The starting design is a 93-residue minibinder of four helices, set against an ESX-1 secretion-associated protein from Actinomycetota, possibly just one domain of it. All structures and binding outcomes here come from computation, not experiment.

Target: MLVHVEPDDLAAAGHRMSGDGPRLRALAQLISGCGVAGRRACPGAPALGQALAALGERGSAAISTLAVATDTLAAGLGDAGRRYGDVEDRLAVMGRRVIG

Starting design: MSKFEKLFKKLDTKSLKEIEKEVKKLSDSFEDELEEYKEEGKIGIFILLFLGFLYQAVAFAMKLEPIDPKEQEKKVKEFKKAVKKIVKEVKKI

In silico complex, binder last:
Amino acid sequence: MLVHVEPDDLAAAGHRMSGDGPRLRALAQLISGCGVAGRRACPGAPALGQALAALGERGSAAISTLAVATDTLAAGLGDAGRRYGDVEDRLAVMGRRVIG
Amino acid sequence: MSKFEKLFKKLDTKSLKEIEKEVKKLSDSFEDELEEYKEEGKIGIFILLFLGFLYQAVAFAMKLEPIDPKEQEKKVKEFKKAVKKIVKEVKKI
């Protein structure tokens, strides 16, 4: 059995990922805030608190970079889905001519 | 087993200095760890493991002598709220 890639599957993946970028940005902000809250929860261990805040900032930056990459990929998948669908439609028309 | 899962399981056996070191190492390697999970479509799981690690580090700090137990409890509640907000957003992924 051939592994078949449906144009609708590509478009659906692109659509799901188009929402993922904004969610990842929201997560980045929350992660930064979580690191700060973690620092504030460790008054008896200030070096640990500072390390948690730094980890939160580093995590926020990494997730923000991923959010940008995700938006780029989602747009590309949407484009690929439309282009793949156009090719498949043309092949189906050609196939009917040959059979028909 | 991921590097996060190994660290998570060992956190209870570490000294304060060792935990500080592990947090700093994790900061330095965050992007590399994230990339491994991204390749498998497991970013949500990665974030939950990261939160578990943060939660355990804060729990360890609570075992230290608090200057003001009531104020620390308030700050820990704020931290737990921040964690819950992230969990809620992760479920949308």

The binder's second helix lies along the target from Ala45 to Leu66. Most of its contacts are nonpolar, but its Asp28 and Glu31 form salt bridges with target Arg58. The third helix reaches target Ile31, Cys42, Leu52, Leu55 and Leu66, and the fourth follows the target from Leu27 to Ala41. Each step makes one or more substitutions in the binder and is compared with the parent sequence, the best design up to that point.

Step 1. What does Ile43→Leu do in the third helix?

Result: The variant ranks far worse and is dropped. Binder Ile43 rests against target Leu66, whereas with leucine the complex cannot be modelled reliably. The two side chains are equally large and similarly greasy, so the position of the branch may matter here.

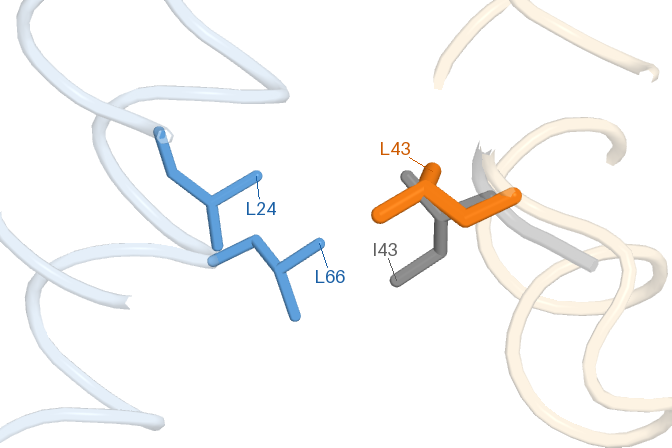
Ile43→Leu near target Leu24 and Leu66, with the old side chain gray, the new one orange and target residues blue. These views use one predicted model apiece and draw its polar contacts as dashes; the text counts only contacts that most of the models share.

Step 2. How does Val23→Tyr/Phe50→Tyr fare?

Result: Computed binding goes down sharply, and the parent stays. Binder Val23 meets target Ala51, Leu52 and Leu55, while Phe50 meets Ile31 and Leu55. The variant has no dependable placement. Added bulk at 23 or a buried hydroxyl at 50 could disrupt this nonpolar patch, but the pair does not tell us which.

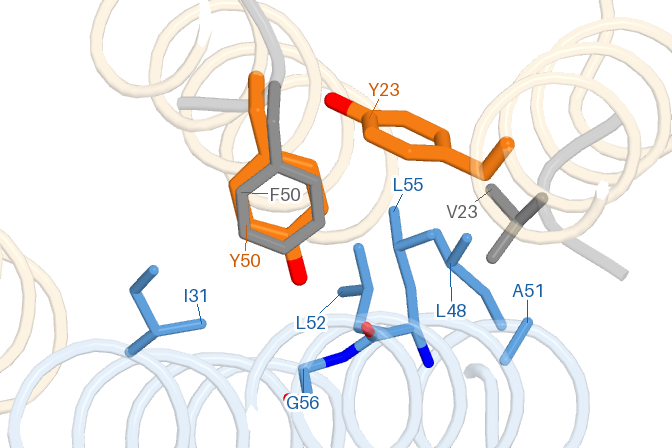
Val23→Tyr/Phe50→Tyr among target Ile31, Ala51, Leu52 and Leu55.

Step 3. What follows from Leu34→Ile in the second helix?

Result: It is far inferior by the score and is not kept. Binder Leu34 lies against target Ala62 and Ile63, and with isoleucine the binder's position becomes uncertain. Isoleucine branches next to the backbone, which may suit this helix or its fit less well.

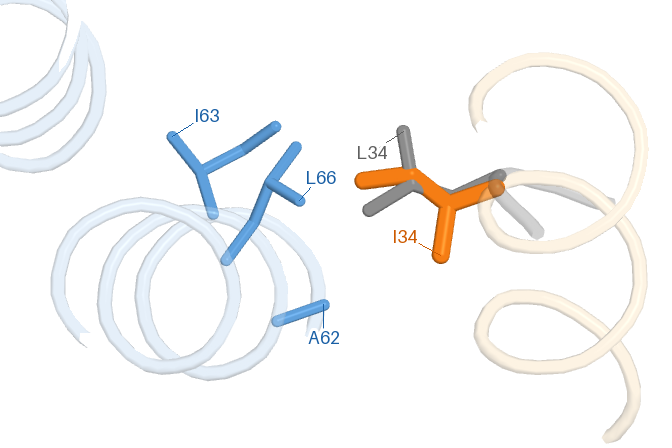
Leu34→Ile, laid onto the parent's pose, beside target Ala62, Ile63 and Leu66.

Step 4. What happens with Ile93→Leu at the binder's C-terminus?

Result: The variant ranks better and becomes the parent sequence. Isoleucine only grazes target Arg23, Leu24 and Leu27, while leucine settles against all three. Its branch lies farther from the backbone, probably bringing its methyl groups within reach of the two leucines and the arginine's hydrocarbon stem.

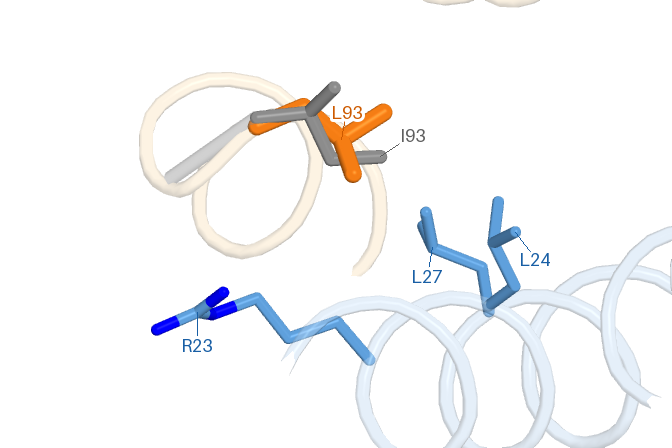
Ile93→Leu beside target Arg23, Leu24 and Leu27.

Step 5. What is the effect of Lys75→Ala in the fourth helix?

Result: It underperforms in silico, so lysine stays. Both side chains touch target Arg40 and Ala41, and the contacts therefore leave the decline unexplained.

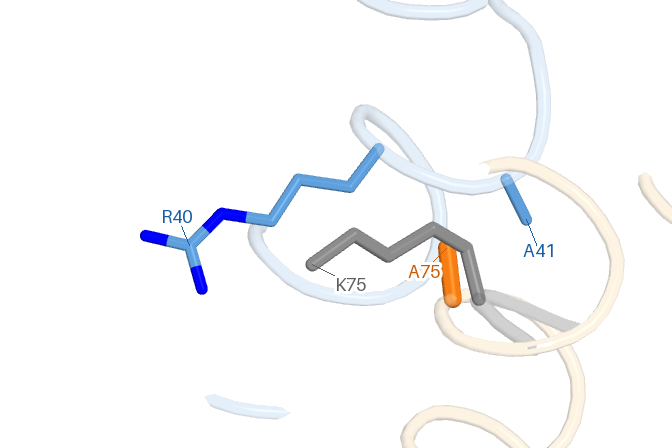
Lys75→Ala next to target Arg40 and Ala41.

Step 6. How does Phe30→Asn/Phe50→Met/Ala82→Tyr compare?

Result: This combination ranks far worse and is discarded. In the parent, Phe30 covers target Leu55, Gly59 and Ala62, Phe50 reaches Ile31 and Leu55, and Ala82 sits against Cys34. No trustworthy complex emerges for the variant. It removes two rings from a nonpolar surface and puts a large one where a methyl group sat, and any of these changes could be responsible.

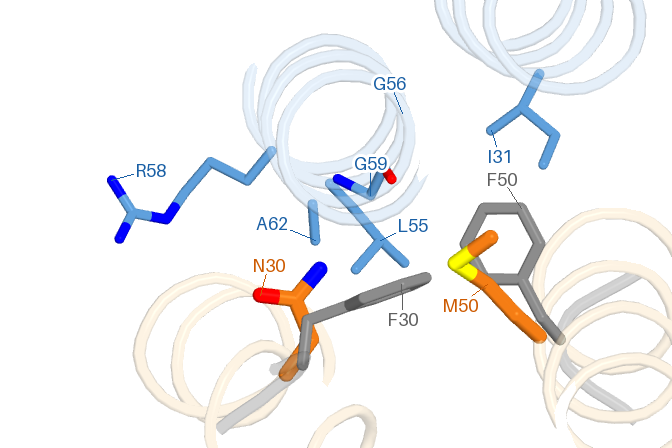
Phe30→Asn and Phe50→Met near target Ile31, Leu55, Gly59 and Ala62.

Step 7. What about Ile67→Lys, in the loop after the third helix?

Result: Predicted binding goes down steeply, and the parent is retained. Binder Ile67 only brushes target Pro43 and Gly44, yet the lysine variant cannot be placed with confidence. Such light contact hardly accounts for the loss, though isoleucine may help shape the binder's own loop.

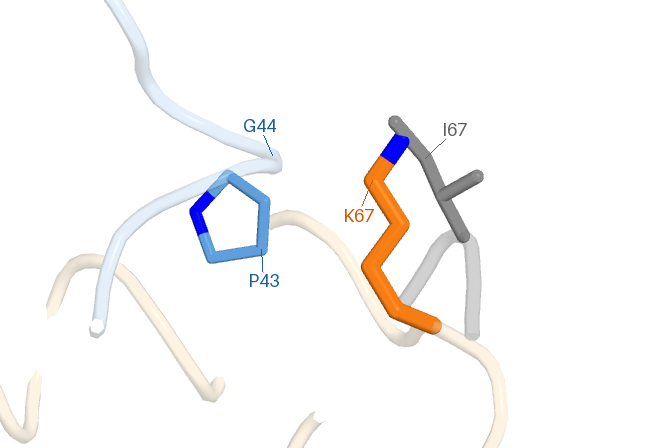
Ile67→Lys, laid onto the parent's pose, by target Pro43 and Gly44.

Step 8. What comes of Ile86→Ser in the fourth helix?

Result: The variant ranks about level with the parent, which stays. Binder Ile86 presses against target Leu30, Ile31 and Cys34, whereas the small, polar serine only skims these and Leu27. Elsewhere, binder Val58 gains target Cys42, while binder Leu16, Ala57 and Phe79 lose Leu48, Leu52 and Cys34, respectively. The isoleucine is apparently dispensable despite its nonpolar neighbours.

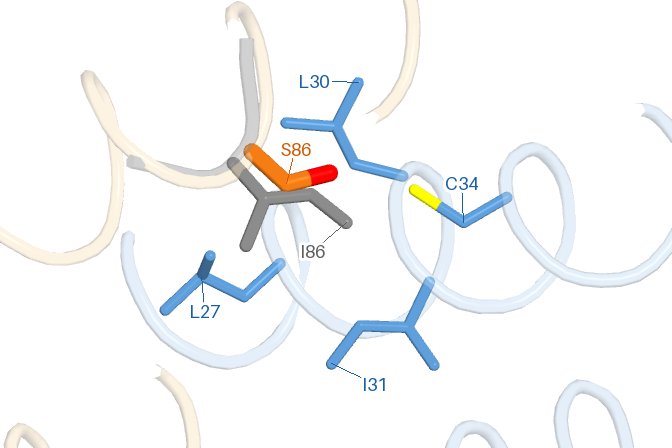
Ile86→Ser facing target Leu27, Leu30, Ile31 and Cys34.

Step 9. How does Asp28→Glu perform in the second helix?

Result: It is inferior by the score and is set aside. Aspartate forms a salt bridge with target Arg58, but glutamate makes only marginal contact, and binder Lys24 also loses target Ala51. The charge is unchanged, so the extra methylene may misplace the carboxylate in this parent.

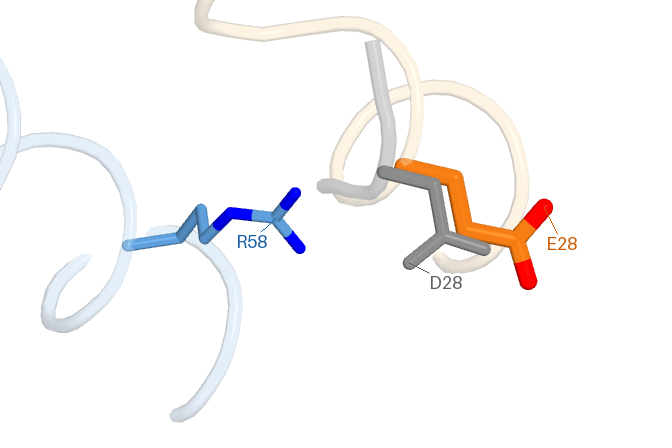
Asp28→Glu beside target Arg58.

Step 10. What does Leu26→Gln/Ile47→Glu do?

Result: The pair underperforms badly in silico and is not carried forward. Binder Leu26 contacts target Leu55, and Ile47 lies at the fringe of Leu27 and Ile63. The variant's docking is unreliable. Polar groups are costly to bury among hydrocarbons, a plausible explanation for either substitution.

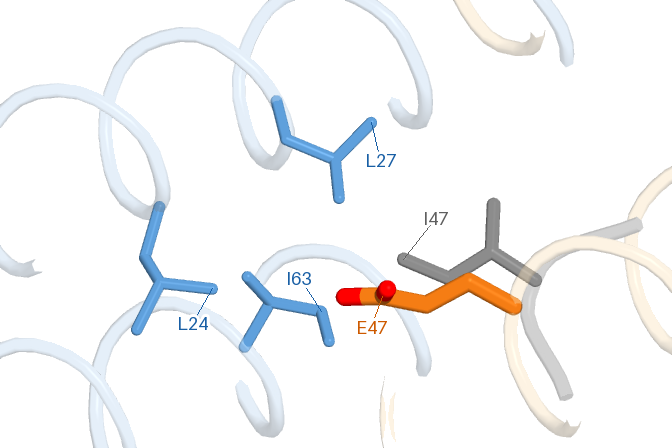
Ile47→Glu near target Leu24, Leu27 and Ile63.

Step 11. What happens with Asp28→Glu/Ala82→Pro/Ile86→Ser?

Result: Computed binding goes up, and all three enter the parent sequence. Binder Pro82 touches target Gly33 as well as the Cys34 that alanine reached. Glu28 again gives up the salt bridge, and Ser86 again makes only faint contact. Binder Val23, Leu54 and Val58 gain target Leu48, Leu55 and Cys42, respectively, while binder Leu16, Leu34 and Ala57 lose Leu48, Ile63 and Leu52.

Alone, Glu28 ranks worse and Ser86 is neutral, which points toward the proline, whose ring may fit the space beside a glycine. It is never tested alone, however, so the gain may depend on the combination.

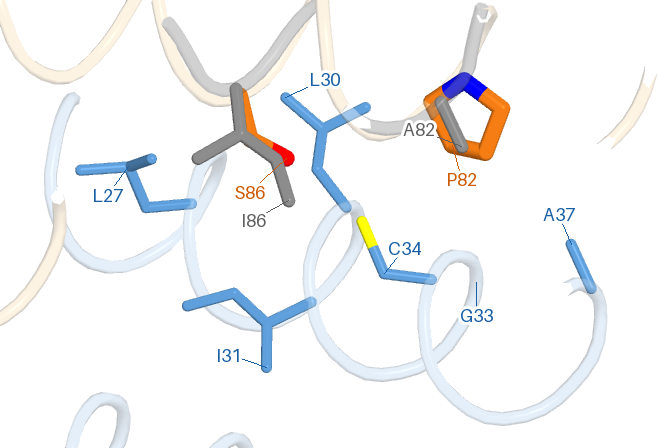
Ala82→Pro and Ile86→Ser along target Leu30, Ile31, Gly33 and Cys34.

Step 12. How does Ser27→Ala/Glu31→Pro fare in the second helix?

Result: It outperforms the parent in silico and replaces it. Binder Ala27 keeps serine's contact with target Leu55 but lacks its backbone hydrogen bond to Arg58. Pro31 still lies against target Arg58 and Ala62, without glutamate's salt bridge. Binder Phe4, Leu34 and Leu54 gain target Leu55, Ile63 and Leu52, respectively, while binder Val23, Lys24 and Leu26 lose Leu48, Ala51 and Leu55.

Proline often bends a helix, and a slight reseating may outweigh the lost polar bonds. Neither substitution can be credited separately.

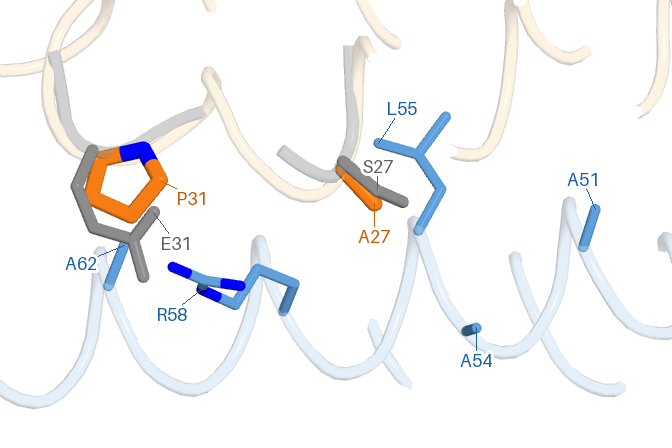
Ser27→Ala/Glu31→Pro opposite target Leu55, Arg58 and Ala62.

Step 13. What does Lys75→Ala do in the present parent?

Result: Predicted binding is essentially unchanged, and lysine is retained. Binder Lys75 now touches target Ala41 and Pro43, while alanine reaches only Ala41. The same substitution ranks worse in step 5, so its cost seems to depend on the surrounding design.

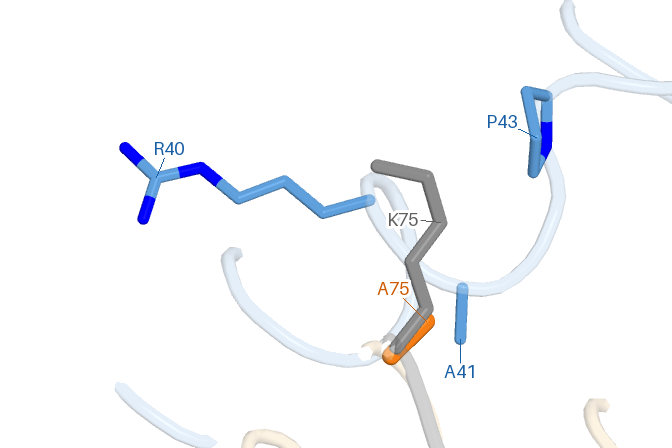
Lys75→Ala near target Arg40, Ala41 and Pro43.

Step 14. What follows from Leu54→Ala/Ala61→Tyr in the third helix?

Result: The variant is far inferior by the score and is dropped. Binder Leu54 spans target Cys34 and Leu52, and Ala61 sits against Cys42. With both replaced, no convincing arrangement is found. The first change could leave a cavity, and the second could crowd the target's loop.

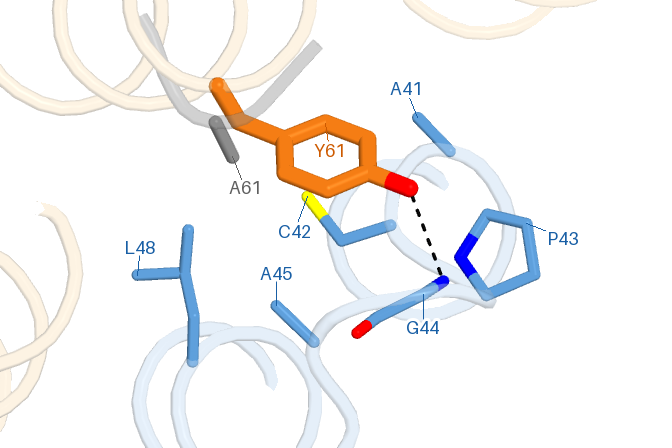
Ala61→Tyr by the target's Cys42, Pro43, Gly44 and Ala45.

Step 15. How does Lys75→Asp/Val83→Ile/Ser86→Ala compare?

Result: It ranks far worse, leaving the parent in place. Binder Asp75 keeps target Ala41 but loses Pro43, Ile83 touches Cys34 as valine does, and Ala86 firms up a faint contact with Leu30. Binder Lys24 regains target Ala51, and Leu54 loses Leu52. These modest shifts do not explain so large a fall, although the charge reversal or the extra bulk at 83 might contribute.

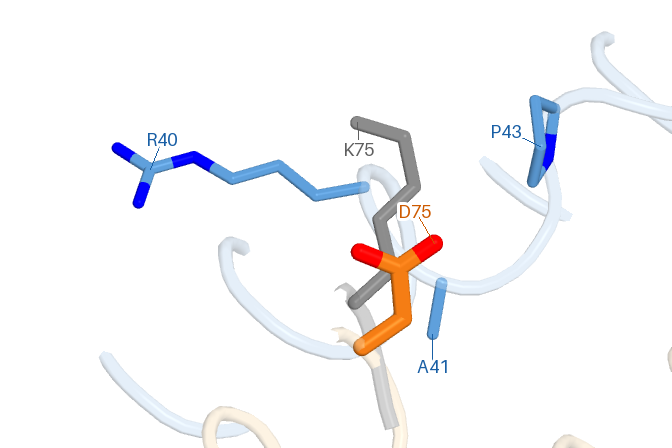
Lys75→Asp near target Arg40, Ala41 and Pro43.

Step 16. What is the effect of Phe8→Tyr/Glu65→Lys/Val76→Phe?

Result: The trio is superior by the score and becomes the parent sequence. Binder Lys65 reaches target Gly44 and Ala45, where glutamate reaches only Gly44. Phe76 adds a glancing contact with target Ala41 that valine lacks, and position 8 has no lasting target contact with either ring. Binder Leu16 loses Ala45. Better coverage around the target's loop may help, but so may changes within the binder, and the contributions cannot be separated.

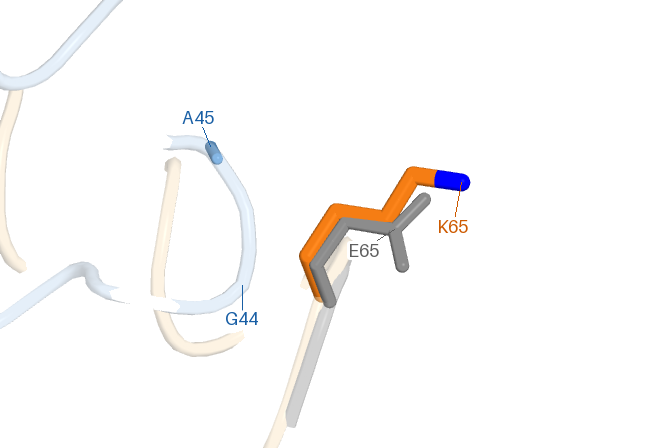
Glu65→Lys beside target Gly44 and Ala45.

Step 17. What comes of Phe4→Leu/Lys85→Met/Leu93→Asn?

Result: Computed binding goes down, so the parent stands. Binder Leu4 loses the hold phenylalanine has on target Leu55, while Met85 preserves lysine's contact with Leu30. Asn93 trades leucine's packing against target Arg23 and Leu24 for slight contact with Arg16 and Arg23. Binder Leu16, Glu20 and Lys24 gain target Ala45, Leu48 and Ala51, respectively, and Ala57 loses Leu52. Weaker nonpolar contact at 4 and 93 is a likely cause, consistent with step 4.

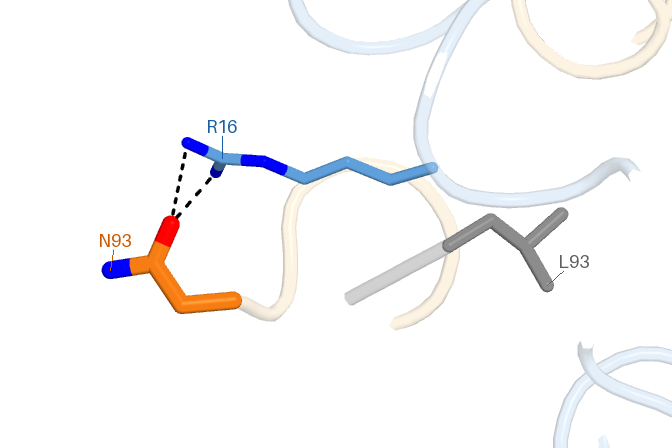
Leu93→Asn near target Arg16, with the old binder laid onto the new pose.

Step 18. What does Ala61→Leu/Glu78→Val do?

Result: It underperforms by a wide margin in silico and is not kept. Binder Ala61 abuts target Cys42, and Glu78 just brushes Ala37. The variant yields no reliable complex. Both attempts to enlarge position 61 end this way, suggesting limited room, though each comes with a second substitution.

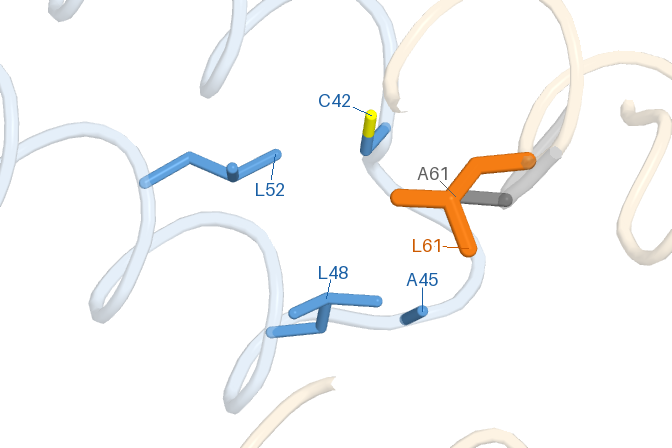
Ala61→Leu among target Cys42, Ala45, Leu48 and Leu52.

The best design overall is that of step 16, which also carries the substitutions from steps 4, 11 and 12. It ranks far better than the starting design, and its interface is predicted with confidence.

Final design: MSKFEKLYKKLDTKSLKEIEKEVKKLAESFPDELEEYKEEGKIGIFILLFLGFLYQAVAFAMKLKPIDPKEQEKKFKEFKKPVKKSVKEVKKL

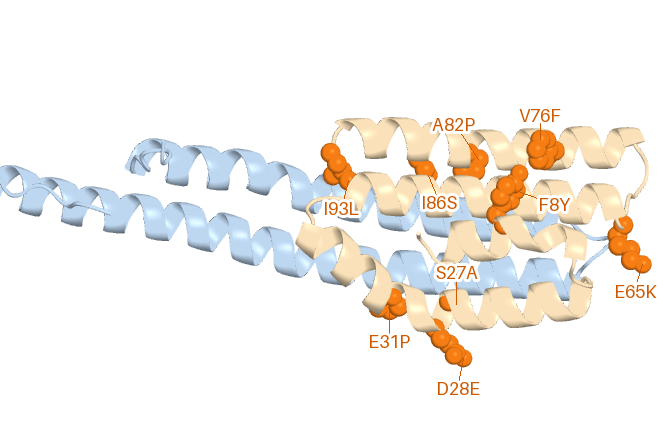
The final complex, with the target pale blue, the binder pale orange and side chains that differ from the start as orange spheres.

For this target, the predictions favor broad, closely fitted nonpolar contact. At the centre, binder Val23, Phe50 and Phe53 gather around target Leu55, joined by Phe4 and Ala27. Binder Phe30 covers target Gly59, Ala62 and Ile63, and Leu54 links Cys34 and Leu52. Near target Leu66, shape matters: the binder does best with leucine at 34 and isoleucine at 43. At the C-terminus, leucine at 93 is preferred against target Arg23 and Leu24.

Around the target's loop, the favored arrangement has a small alanine at 61 against Cys42, isoleucine at 67 by Pro43, and lysine at 65 over Gly44 and Ala45. Compact Pro82 opposite target Gly33 and Cys34, and Pro31 opposite Ala62, belong to successful combinations, although neither, like Lys65, is tested alone. Salt bridges to target Arg58 and a large side chain at binder position 86 appear optional.

The predictions argue against lysine at 67 and, less directly, against polar replacements at 26, 30, 47, 50 and 93 or added bulk at 23, 61 and 82. Even a swap between leucine and isoleucine needs checking, as does any substitution moved into a new parent sequence.